# Residue replacements in an antibody Fv against CpcD

The target is CpcD from Cyanobacteriota: MFQSPEGEHSSSQFRLPSYRPDQLCHILLGDYSAVVGAINRMEVLGYCDRTAWIKPIATGRSGEYISVMSRRLGRPDT

The starting Fv, with each chain numbered sequentially, is: VH: QVQLQESGPGLVKPSQTLSLTCSFSGFSLSNISVSVGWIRQPSGKGLEWLAHIYWDDLKAYNPSLKSRLTISKDTSKNQVSLKITSVTAADTAVYFCAHSNEEQNKFDYWGQGTLVTVSS VL: DIQMTQSTSSLSASVGDRVTITCRASQSIFGLLNWYQQKPGKAVKLLIYYASTLQSGVPSRFSGSGSGTDYTLTISSLQQEDFATYFCQQDLTYPDTFGQGTKLEIK

Folding the sequences together gives this model.
């Protein structure tokens, strides 16, 4: 769970998605260009569309950003 | 002074390709974190985001329209272009381009919009 | 997609009134909400971003609040130039999505 260290203008907190079976939550944490670069690389490689990711959010630590994407995994049993 | 102005054909026949140009001043798409987006508004209706292009040539498209949309930029001319293929009457709207600066698409400066009518 | 709902399509008010416009998201958006003002024939104007941060050049009578799914725009003392349509927009995920607008009219 990531929280803005400031809080002076908003009480909102970003939270990771709840656990769900058959989903894989992908988390990118790094500087802005690294996060965006990874998202772009995954699209070029055909893993997922760039718009499947939330827009990068500043975590409140200097220069640090987070983005999240969940992808449904197939279940082989049933 | 950031300014944006849309230009387009006014009238387009069904099945044709709609081409729009956003000409802007007061910023450059070579500036880090700058982006330009396209938003449209059918008469008396809400706003619909279409596409975004970023300073590093990243592109994002509304998934519902993605197969019909192409966004591009010409940084030396301070222009962004949007093409929408295979238009129908549902594409009749006022089309806006808008500037955003920072990681989020808060659209802080908008053009005045250009009306495009799709009619035979 | 995150749906944005402005339950009131129009409001009537007088100059000097305190006006509140509401916006609800279909899921939590963590304060990533923007407010815009639209007048006929004019460029759309950003008022508030991050739910509560006032855009530069916007009068201090405008304020925003909210968290989770529920957000409000408040005009503390309505002026003549504030009669317009107001839209909210979530900025968490693609596609960007807007409320349908609330038209503020002269009573």
């Amino acid at each position: 769970m990531f929280q803005s260290p400031e809080g002076e203008h908003s009480s909102s907190q970003f939270r990771l998605p709840s656990y769900r079976p058959d989903q894989l939550c992908h988390i990118l944490l790094g500087d802005y260009s690294a996060v965006v670069g990874a998202i772009n690389r995954m699209e070029v490689l055909g893993y997922c569309d760039r718009t499947a990711w939330i827009k990068p959010i500043a975590t409140g630590r200097s220069g640090e950003y987070i983005s999240v994407m969940s992808r449904r995994l197939g279940r082989p049993d049933t | 002074q950031v300014q944006l102005q849309e230009s387009g054909p006014g009238l387009v026949k069904p099945s044709q390709t709609l081409s729009l140009t956003c000409s802007f001043s007061g910023f450059s798409l070579s500036n880090i974190s700058v982006s330009v987006g396209w938003i449209r508004q059918p008469s008396g209706k809400g706003l619909e985001w279409l596409a975004h292009i970023y300073w590093d040539d990243l592109k994002a498209y509304n998934p519902s329209l993605k197969s019909r949309l192409t966004i591009s930029k010409d940084t030396s001319k301070n222009q962004v272009s949007l093409k929408i293929t295979s238009v129908t009457a549902a594409d009749t709207a006022v089309y806006f381009c808008a500037h955003s600066n920072e990681e989020q698409n808060k659209f802080d400066y908008w053009g005045q919009g250009t009306l495009v009518t799709v009619s035979s | 997609d995150i749906q944005m709902t402005q339950s009131t399509s129009s409001l009537s008010a007088s100059v000097g009134d305190r006006v509140t416009i509401t916006c609800r998201a279909s899921q939590s958006i963590f304060g990533l909400l923007n407010w815009y003002q639209q007048k006929p024939g004019k460029a759309v104007k950003l008022l508030i971003y991050y739910a509560s941060t006032l855009q530069s050049g916007v009068p201090s009578r405008f304020s925003g609040s909210g968290s989770g799914t529920d957000y409000t725009l408040t005009i503390s003392s309505l002026q003549q130039e504030d009669f317009a349509t107001y839209f909210c927009q979530q900025d968490l995920t693609y596609p960007d999505t807007f409320g349908q607008g609330t038209k503020l009219e002269i009573k």

Every structure and binding outcome described here comes from computation rather than experiment.

Mutant 1. The short version for light-chain L92F: likely worse binding than the start. In CDR-L3, the leucine rests against target I54 and shares a backbone hydrogen bond with target K55. With phenylalanine, the complex cannot be modelled reliably, so we can only suspect that the ring fits badly. The starting design stays.

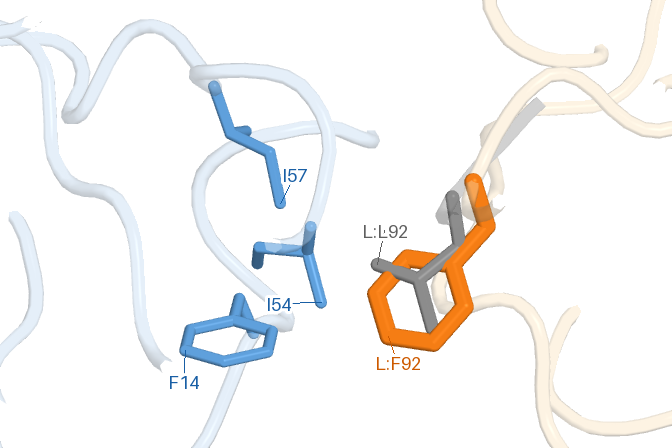
Light-chain L92F, with the old side chain in gray, the new one in orange, and target F14, I54 and I57 in blue. These views use one predicted model apiece and draw its polar contacts as dashes; a bond that most other predictions lack is treated as absent in the text.

Mutant 2. Introducing heavy-chain Y61H and light-chain T93Y raises the predicted affinity. Heavy-chain position 61, in CDR-H2, has no stable target contact before or after. In CDR-L3, a threonine that only grazes the target gives way to a tyrosine lying against target W53 and I54. The binder shifts, bringing light-chain F30 to target S11 and light-chain Y49 and Y50 to target H9. The added packing is a plausible cause, but neither replacement is tested alone. Both are carried forward.

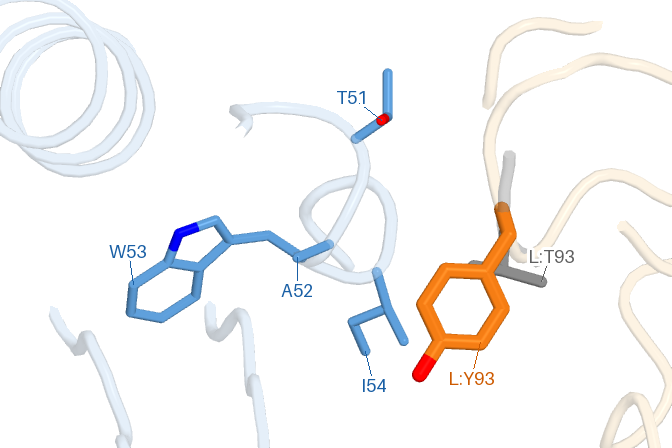
Light-chain T93Y beside target T51, A52, W53 and I54.

Mutant 3. If light-chain Y93L is made, binding is likely to be poorer than for the best design so far. Leucine still reaches target I54 but loses target W53. Elsewhere, packing against target H9, Y32 and N40 diminishes, although heavy-chain E103 gains a hydrogen bond to target Y65. A hydrophobic side chain alone seems insufficient, and tyrosine stays.

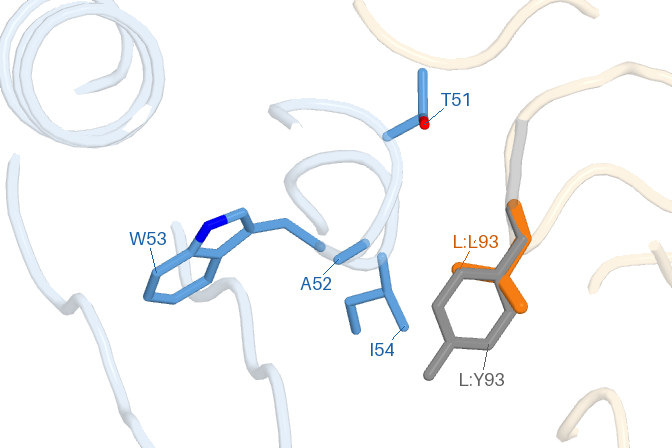
Light-chain Y93L beside target T51, A52, W53 and I54.

Mutant 4. The short version for light-chain D96Q: likely much worse binding. This CDR-L3 aspartate forms a salt bridge with target K55. Glutamine can hydrogen-bond but carries no charge to balance the lysine. The mutant gives no trustworthy structure, so the importance of that charge is an inference from the old contact. Aspartate is retained.

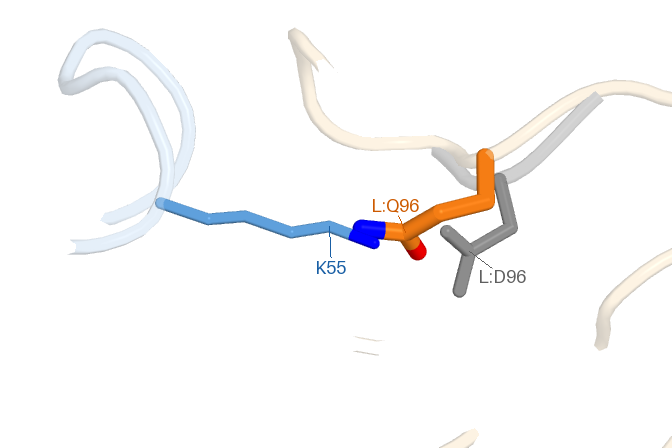
Light-chain D96Q, overlaid on the earlier design's pose, with target K55.

Mutant 5. Introducing heavy-chain E102Y and light-chain L92D sharply lowers the predicted affinity. Beforehand, the CDR-H3 glutamate lies against target Y32 and the CDR-L3 leucine against target I54. Afterward, the binder cannot be placed with confidence. Putting a carboxylate beside a hydrophobic isoleucine could be costly, but the new tyrosine may also contribute. Neither replacement is kept.

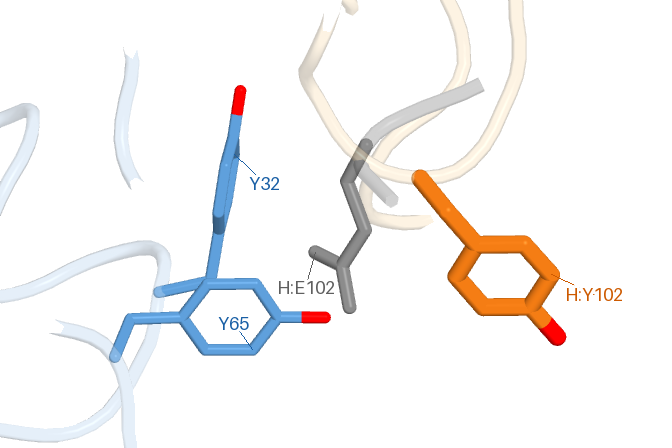
Heavy-chain E102Y, overlaid on the earlier design's pose, with target Y32 and Y65.

Mutant 6. If light-chain Y93F is made, binding is likely to be poorer. Phenylalanine lacks only the tyrosine hydroxyl and preserves the packing with target W53 and I54. However, light-chain Y49 loses its packing with target H9, and light-chain Y50 loses its hydrogen bond to that residue's backbone. The local contacts do not explain why the hydroxyl matters. Tyrosine remains.

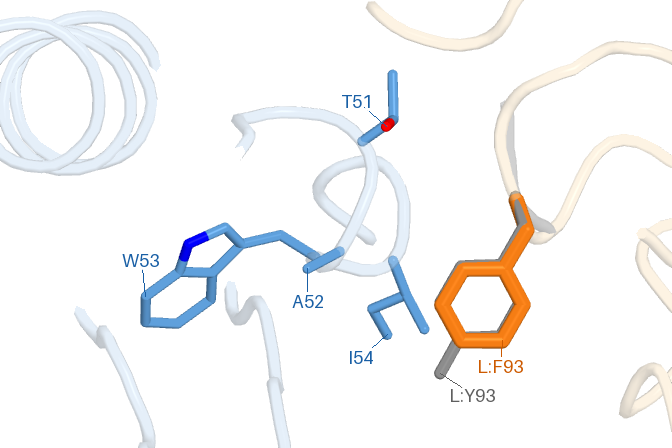
Light-chain Y93F beside target T51, A52, W53 and I54.

Mutant 7. The short version for light-chain Y93P: likely far worse binding. Proline removes the aromatic ring that meets target W53 and I54, and it restricts the backbone next to light-chain L92, which hydrogen-bonds to target K55. Either effect could upset CDR-L3, but no reliable model is available to tell them apart. The replacement is dropped.

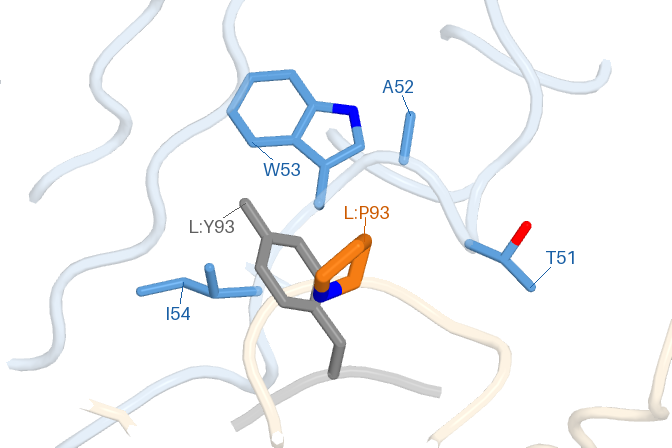
Light-chain Y93P beside target T51, A52, W53 and I54.

Mutant 8. Introducing light-chain L92F, now into the design from mutant 2, greatly lowers the predicted affinity. Leucine's contacts with target I54 and K55 again give way to an uncertain structure. Phenylalanine has fared badly in two backgrounds, which suggests a problem with the position itself. Leucine stays.

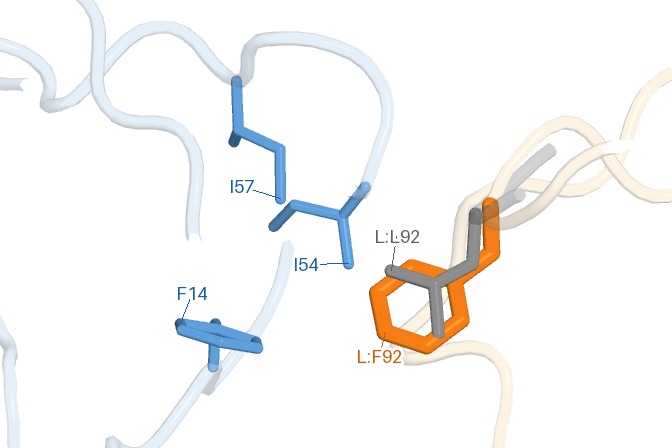
Light-chain L92F among target F14, I54 and I57.

Mutant 9. If heavy-chain L58G is made, binding is likely to be better. This CDR-H2 leucine contacts target V36, N40 and R50, whereas glycine only brushes R50. In exchange, heavy-chain D56 hydrogen-bonds to target N40, heavy-chain I32 meets target S33, and heavy-chain W55 moves from target Y32 to V36. Removing a side chain may let its neighbours settle against this helical surface. Glycine joins the best design so far.

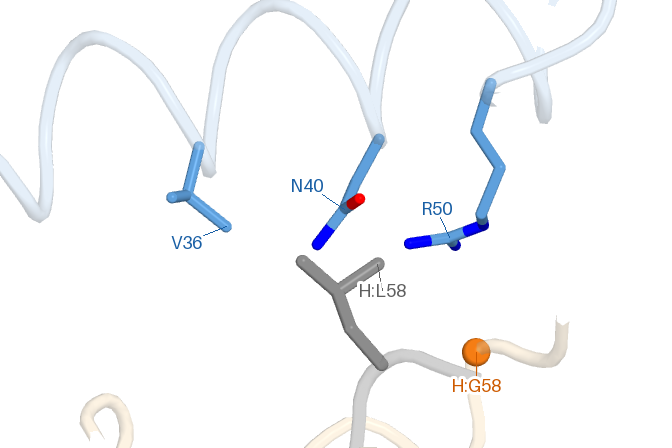
Heavy-chain L58G facing target V36, N40 and R50.

Mutant 10. The short version for light-chain Y94H: likely worse binding. At this CDR-L3 position, both rings sit against target T51 and K55, so the contacts do not account for the difference. The smaller, more polar histidine may cover the lysine's hydrocarbon stem less well. Tyrosine is kept.

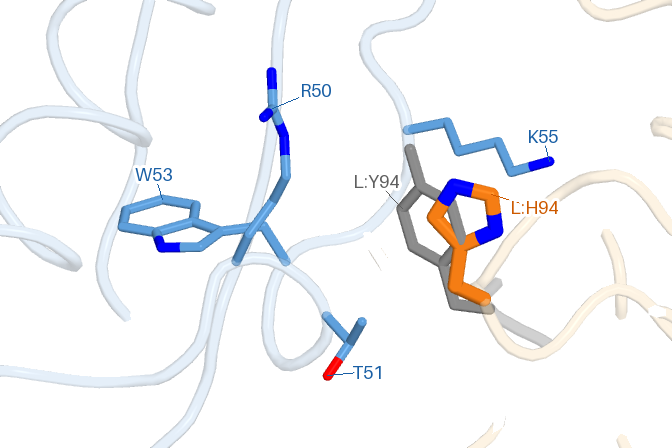
Light-chain Y94H with target R50, T51, W53 and K55.

Mutant 11. Introducing heavy-chain W55T and light-chain Y49K lowers the predicted affinity substantially. The CDR-H2 tryptophan covers target V36, while the framework tyrosine both packs against and hydrogen-bonds to target H9. Neither new residue holds a steady contact. The binder shifts, losing other contacts and gaining some, including a salt bridge from heavy-chain K66 to target D49. Losing either aromatic side chain could be responsible, and both replacements are discarded.

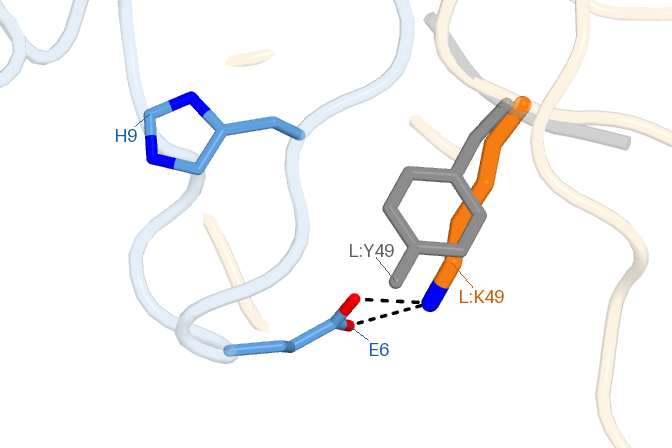
Light-chain Y49K near target E6 and H9.

Mutant 12. If heavy-chain A60N and light-chain G31L are made, binding is likely to be much poorer. The CDR-H2 asparagine gains packing with target R50. In CDR-L1, leucine meets target S12, but glycine's backbone hydrogen bond to target Q13 disappears. The binder moves, also giving up light-chain contacts with target H9, S10 and S11. Added bulk may disturb the fit to this target loop, though the two effects cannot be separated. Neither replacement is adopted.

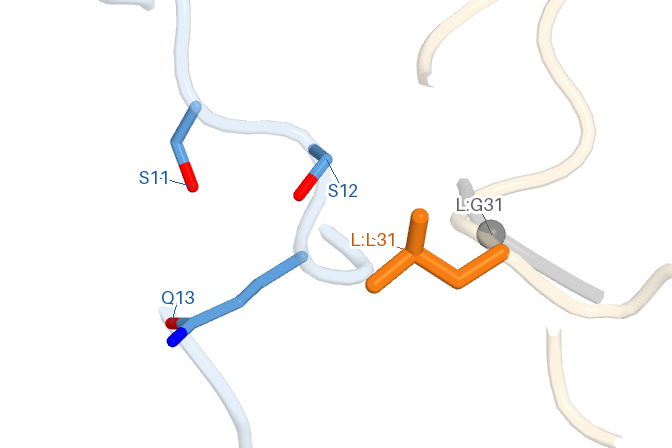
Light-chain G31L alongside target S11, S12 and Q13.

Mutant 13. The short version for light-chain L92H: likely far worse binding. Histidine keeps the backbone bond to target K55 and touches more than leucine does, adding target F14 and I57 to I54. Yet light-chain F30 and G66 lose backbone hydrogen bonds to target S11 and Q13, respectively, and light-chain Y93 loses target W53. A polar ring wedged among hydrophobic residues may displace the surrounding contacts. Leucine is retained.

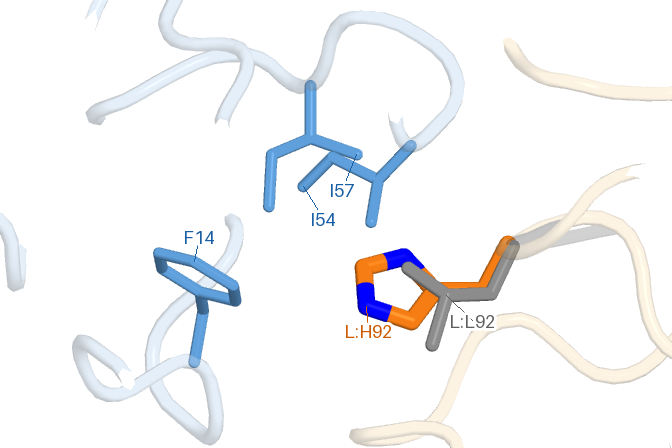
Light-chain L92H among target F14, I54 and I57.

Mutant 14. Introducing heavy-chain S33R leaves the predicted affinity about the same. In CDR-H1, serine and arginine both only skim target Y32. Other heavy-chain residues gain packing with target S33, V36 and N40 while losing contacts with target Y32, P56 and Y65, changes that may roughly cancel. The best design so far keeps its serine.

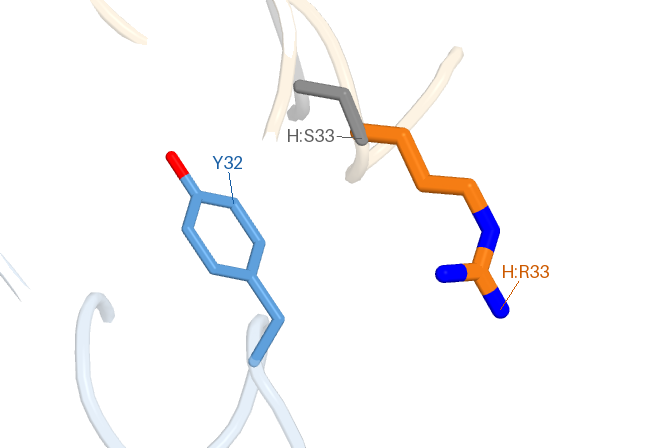
Heavy-chain S33R near target Y32.

Mutant 15. If light-chain Y50W is made, binding is likely to be poorer. The CDR-L2 tyrosine spans target H9 and S10, but tryptophan contacts only H9. Heavy-chain W55 also leaves target V36, and heavy-chain E103 loses its backbone hydrogen bond to target Y65. The larger ring may alter how the whole Fv sits. Tyrosine stays.

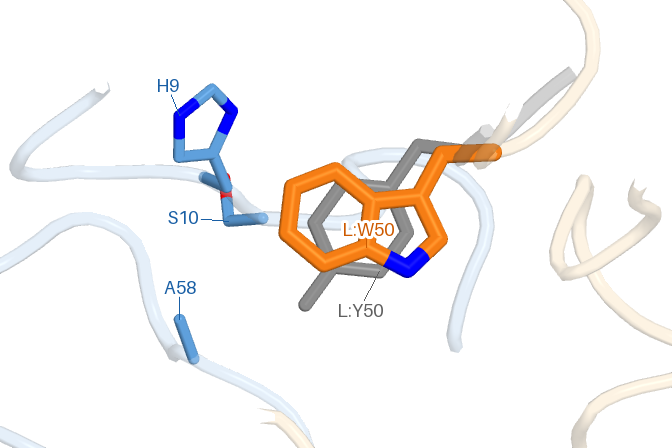
Light-chain Y50W with target H9, S10 and A58.

Mutant 16. The short version for light-chain L32I: likely better binding. Both isomers contact target I57 from CDR-L1, but isoleucine branches closer to the backbone. On the other chain, heavy-chain I32 gains a backbone hydrogen bond to target Y32, so a subtle change in seating may be at work. Light-chain Y93 loses target W53, suggesting that this contact is dispensable. The replacement is carried forward.

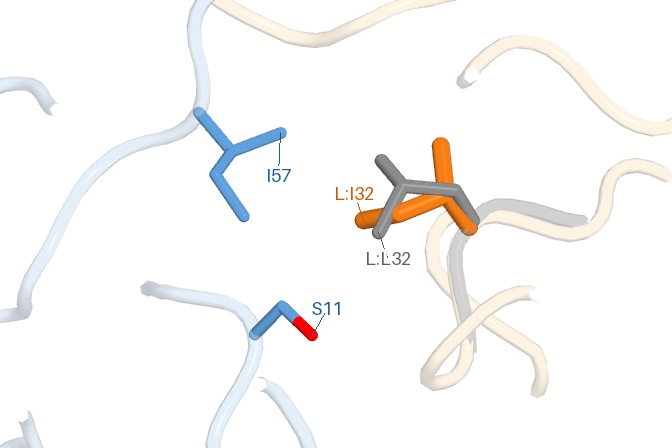
Light-chain L32I beside target S11 and I57.

Mutant 17. Introducing heavy-chain E102V keeps the predicted affinity roughly level. The CDR-H3 glutamate now makes only glancing contact with target Y32 and P56. Valine offers a nonpolar surface to target Y32, but heavy-chain I32 loses its backbone hydrogen bond to the same residue. The trade appears even, and glutamate remains.

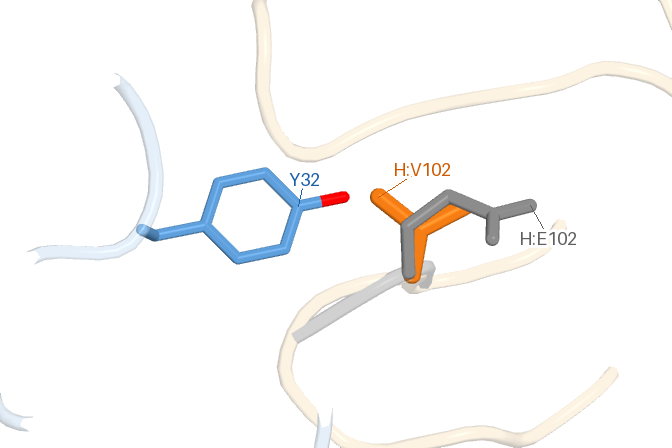
Heavy-chain E102V next to target Y32.

Mutant 18. If heavy-chain I32S and light-chain G31D are made, binding is likely to be poorer. The CDR-H1 isoleucine lies across target Y32, S33 and V36, with a backbone hydrogen bond to Y32, whereas serine hardly reaches this helix. In CDR-L1, aspartate loses glycine's bond to target Q13 and only grazes target S11. Either loss could matter, despite new packing between heavy-chain E102 and target Y32. Neither replacement is kept.

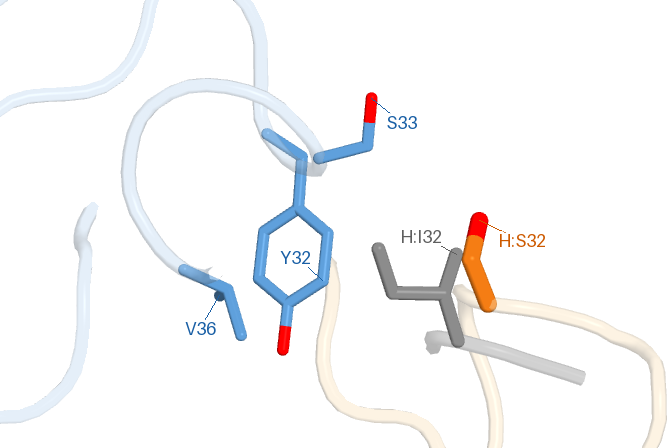
Heavy-chain I32S facing target Y32, S33 and V36.

The best design overall is mutant 16, which carries heavy-chain L58G and Y61H with light-chain L32I and T93Y. It is predicted to bind far better than the start, and its interface is modelled with moderate confidence.

Its sequence is: VH: QVQLQESGPGLVKPSQTLSLTCSFSGFSLSNISVSVGWIRQPSGKGLEWLAHIYWDDGKAHNPSLKSRLTISKDTSKNQVSLKITSVTAADTAVYFCAHSNEEQNKFDYWGQGTLVTVSS VL: DIQMTQSTSSLSASVGDRVTITCRASQSIFGILNWYQQKPGKAVKLLIYYASTLQSGVPSRFSGSGSGTDYTLTISSLQQEDFATYFCQQDLYYPDTFGQGTKLEIK

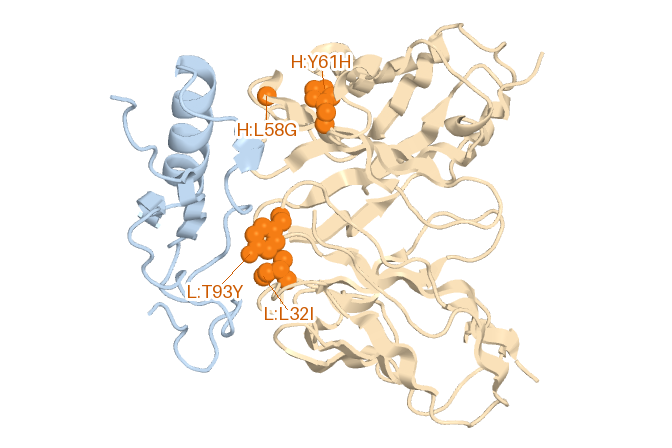
The final complex, with the target in pale blue, the binder in pale orange, and side chains that differ from the start as orange spheres.

Against CpcD, the predictions favor a CDR-L3 built around target I54 and K55. Light-chain D91 and D96 pair their negative charges with the lysine, and light-chain Y94 lies against it. Light-chain position 92 prefers leucine to either ring tried, while position 93 prefers tyrosine to leucine, phenylalanine or proline. Nearby, target I57 is better matched by isoleucine than by leucine at light-chain position 32.

Along the target loop from H9 to F14, the favored design uses aromatic light-chain F30, Y49 and Y50, with backbone hydrogen bonds from light-chain G31, G66 and G68. On the target's helical surface, it uses hydrophobic heavy-chain I32 and W55, acidic heavy-chain D56 toward target N40 and R50, and a glycine at heavy-chain position 58 that seems to leave them room. Support for light-chain G31 and Y49 and heavy-chain I32 and W55 is less direct, because they are replaced only in pairs.

The predictions argue against neutralizing light-chain D96, putting a ring at light-chain position 92 or proline at 93, shrinking light-chain Y94 to histidine, and enlarging light-chain Y50 to tryptophan. They favor side chains that preserve the fit of the whole interface over those that add local contacts at their neighbours' expense.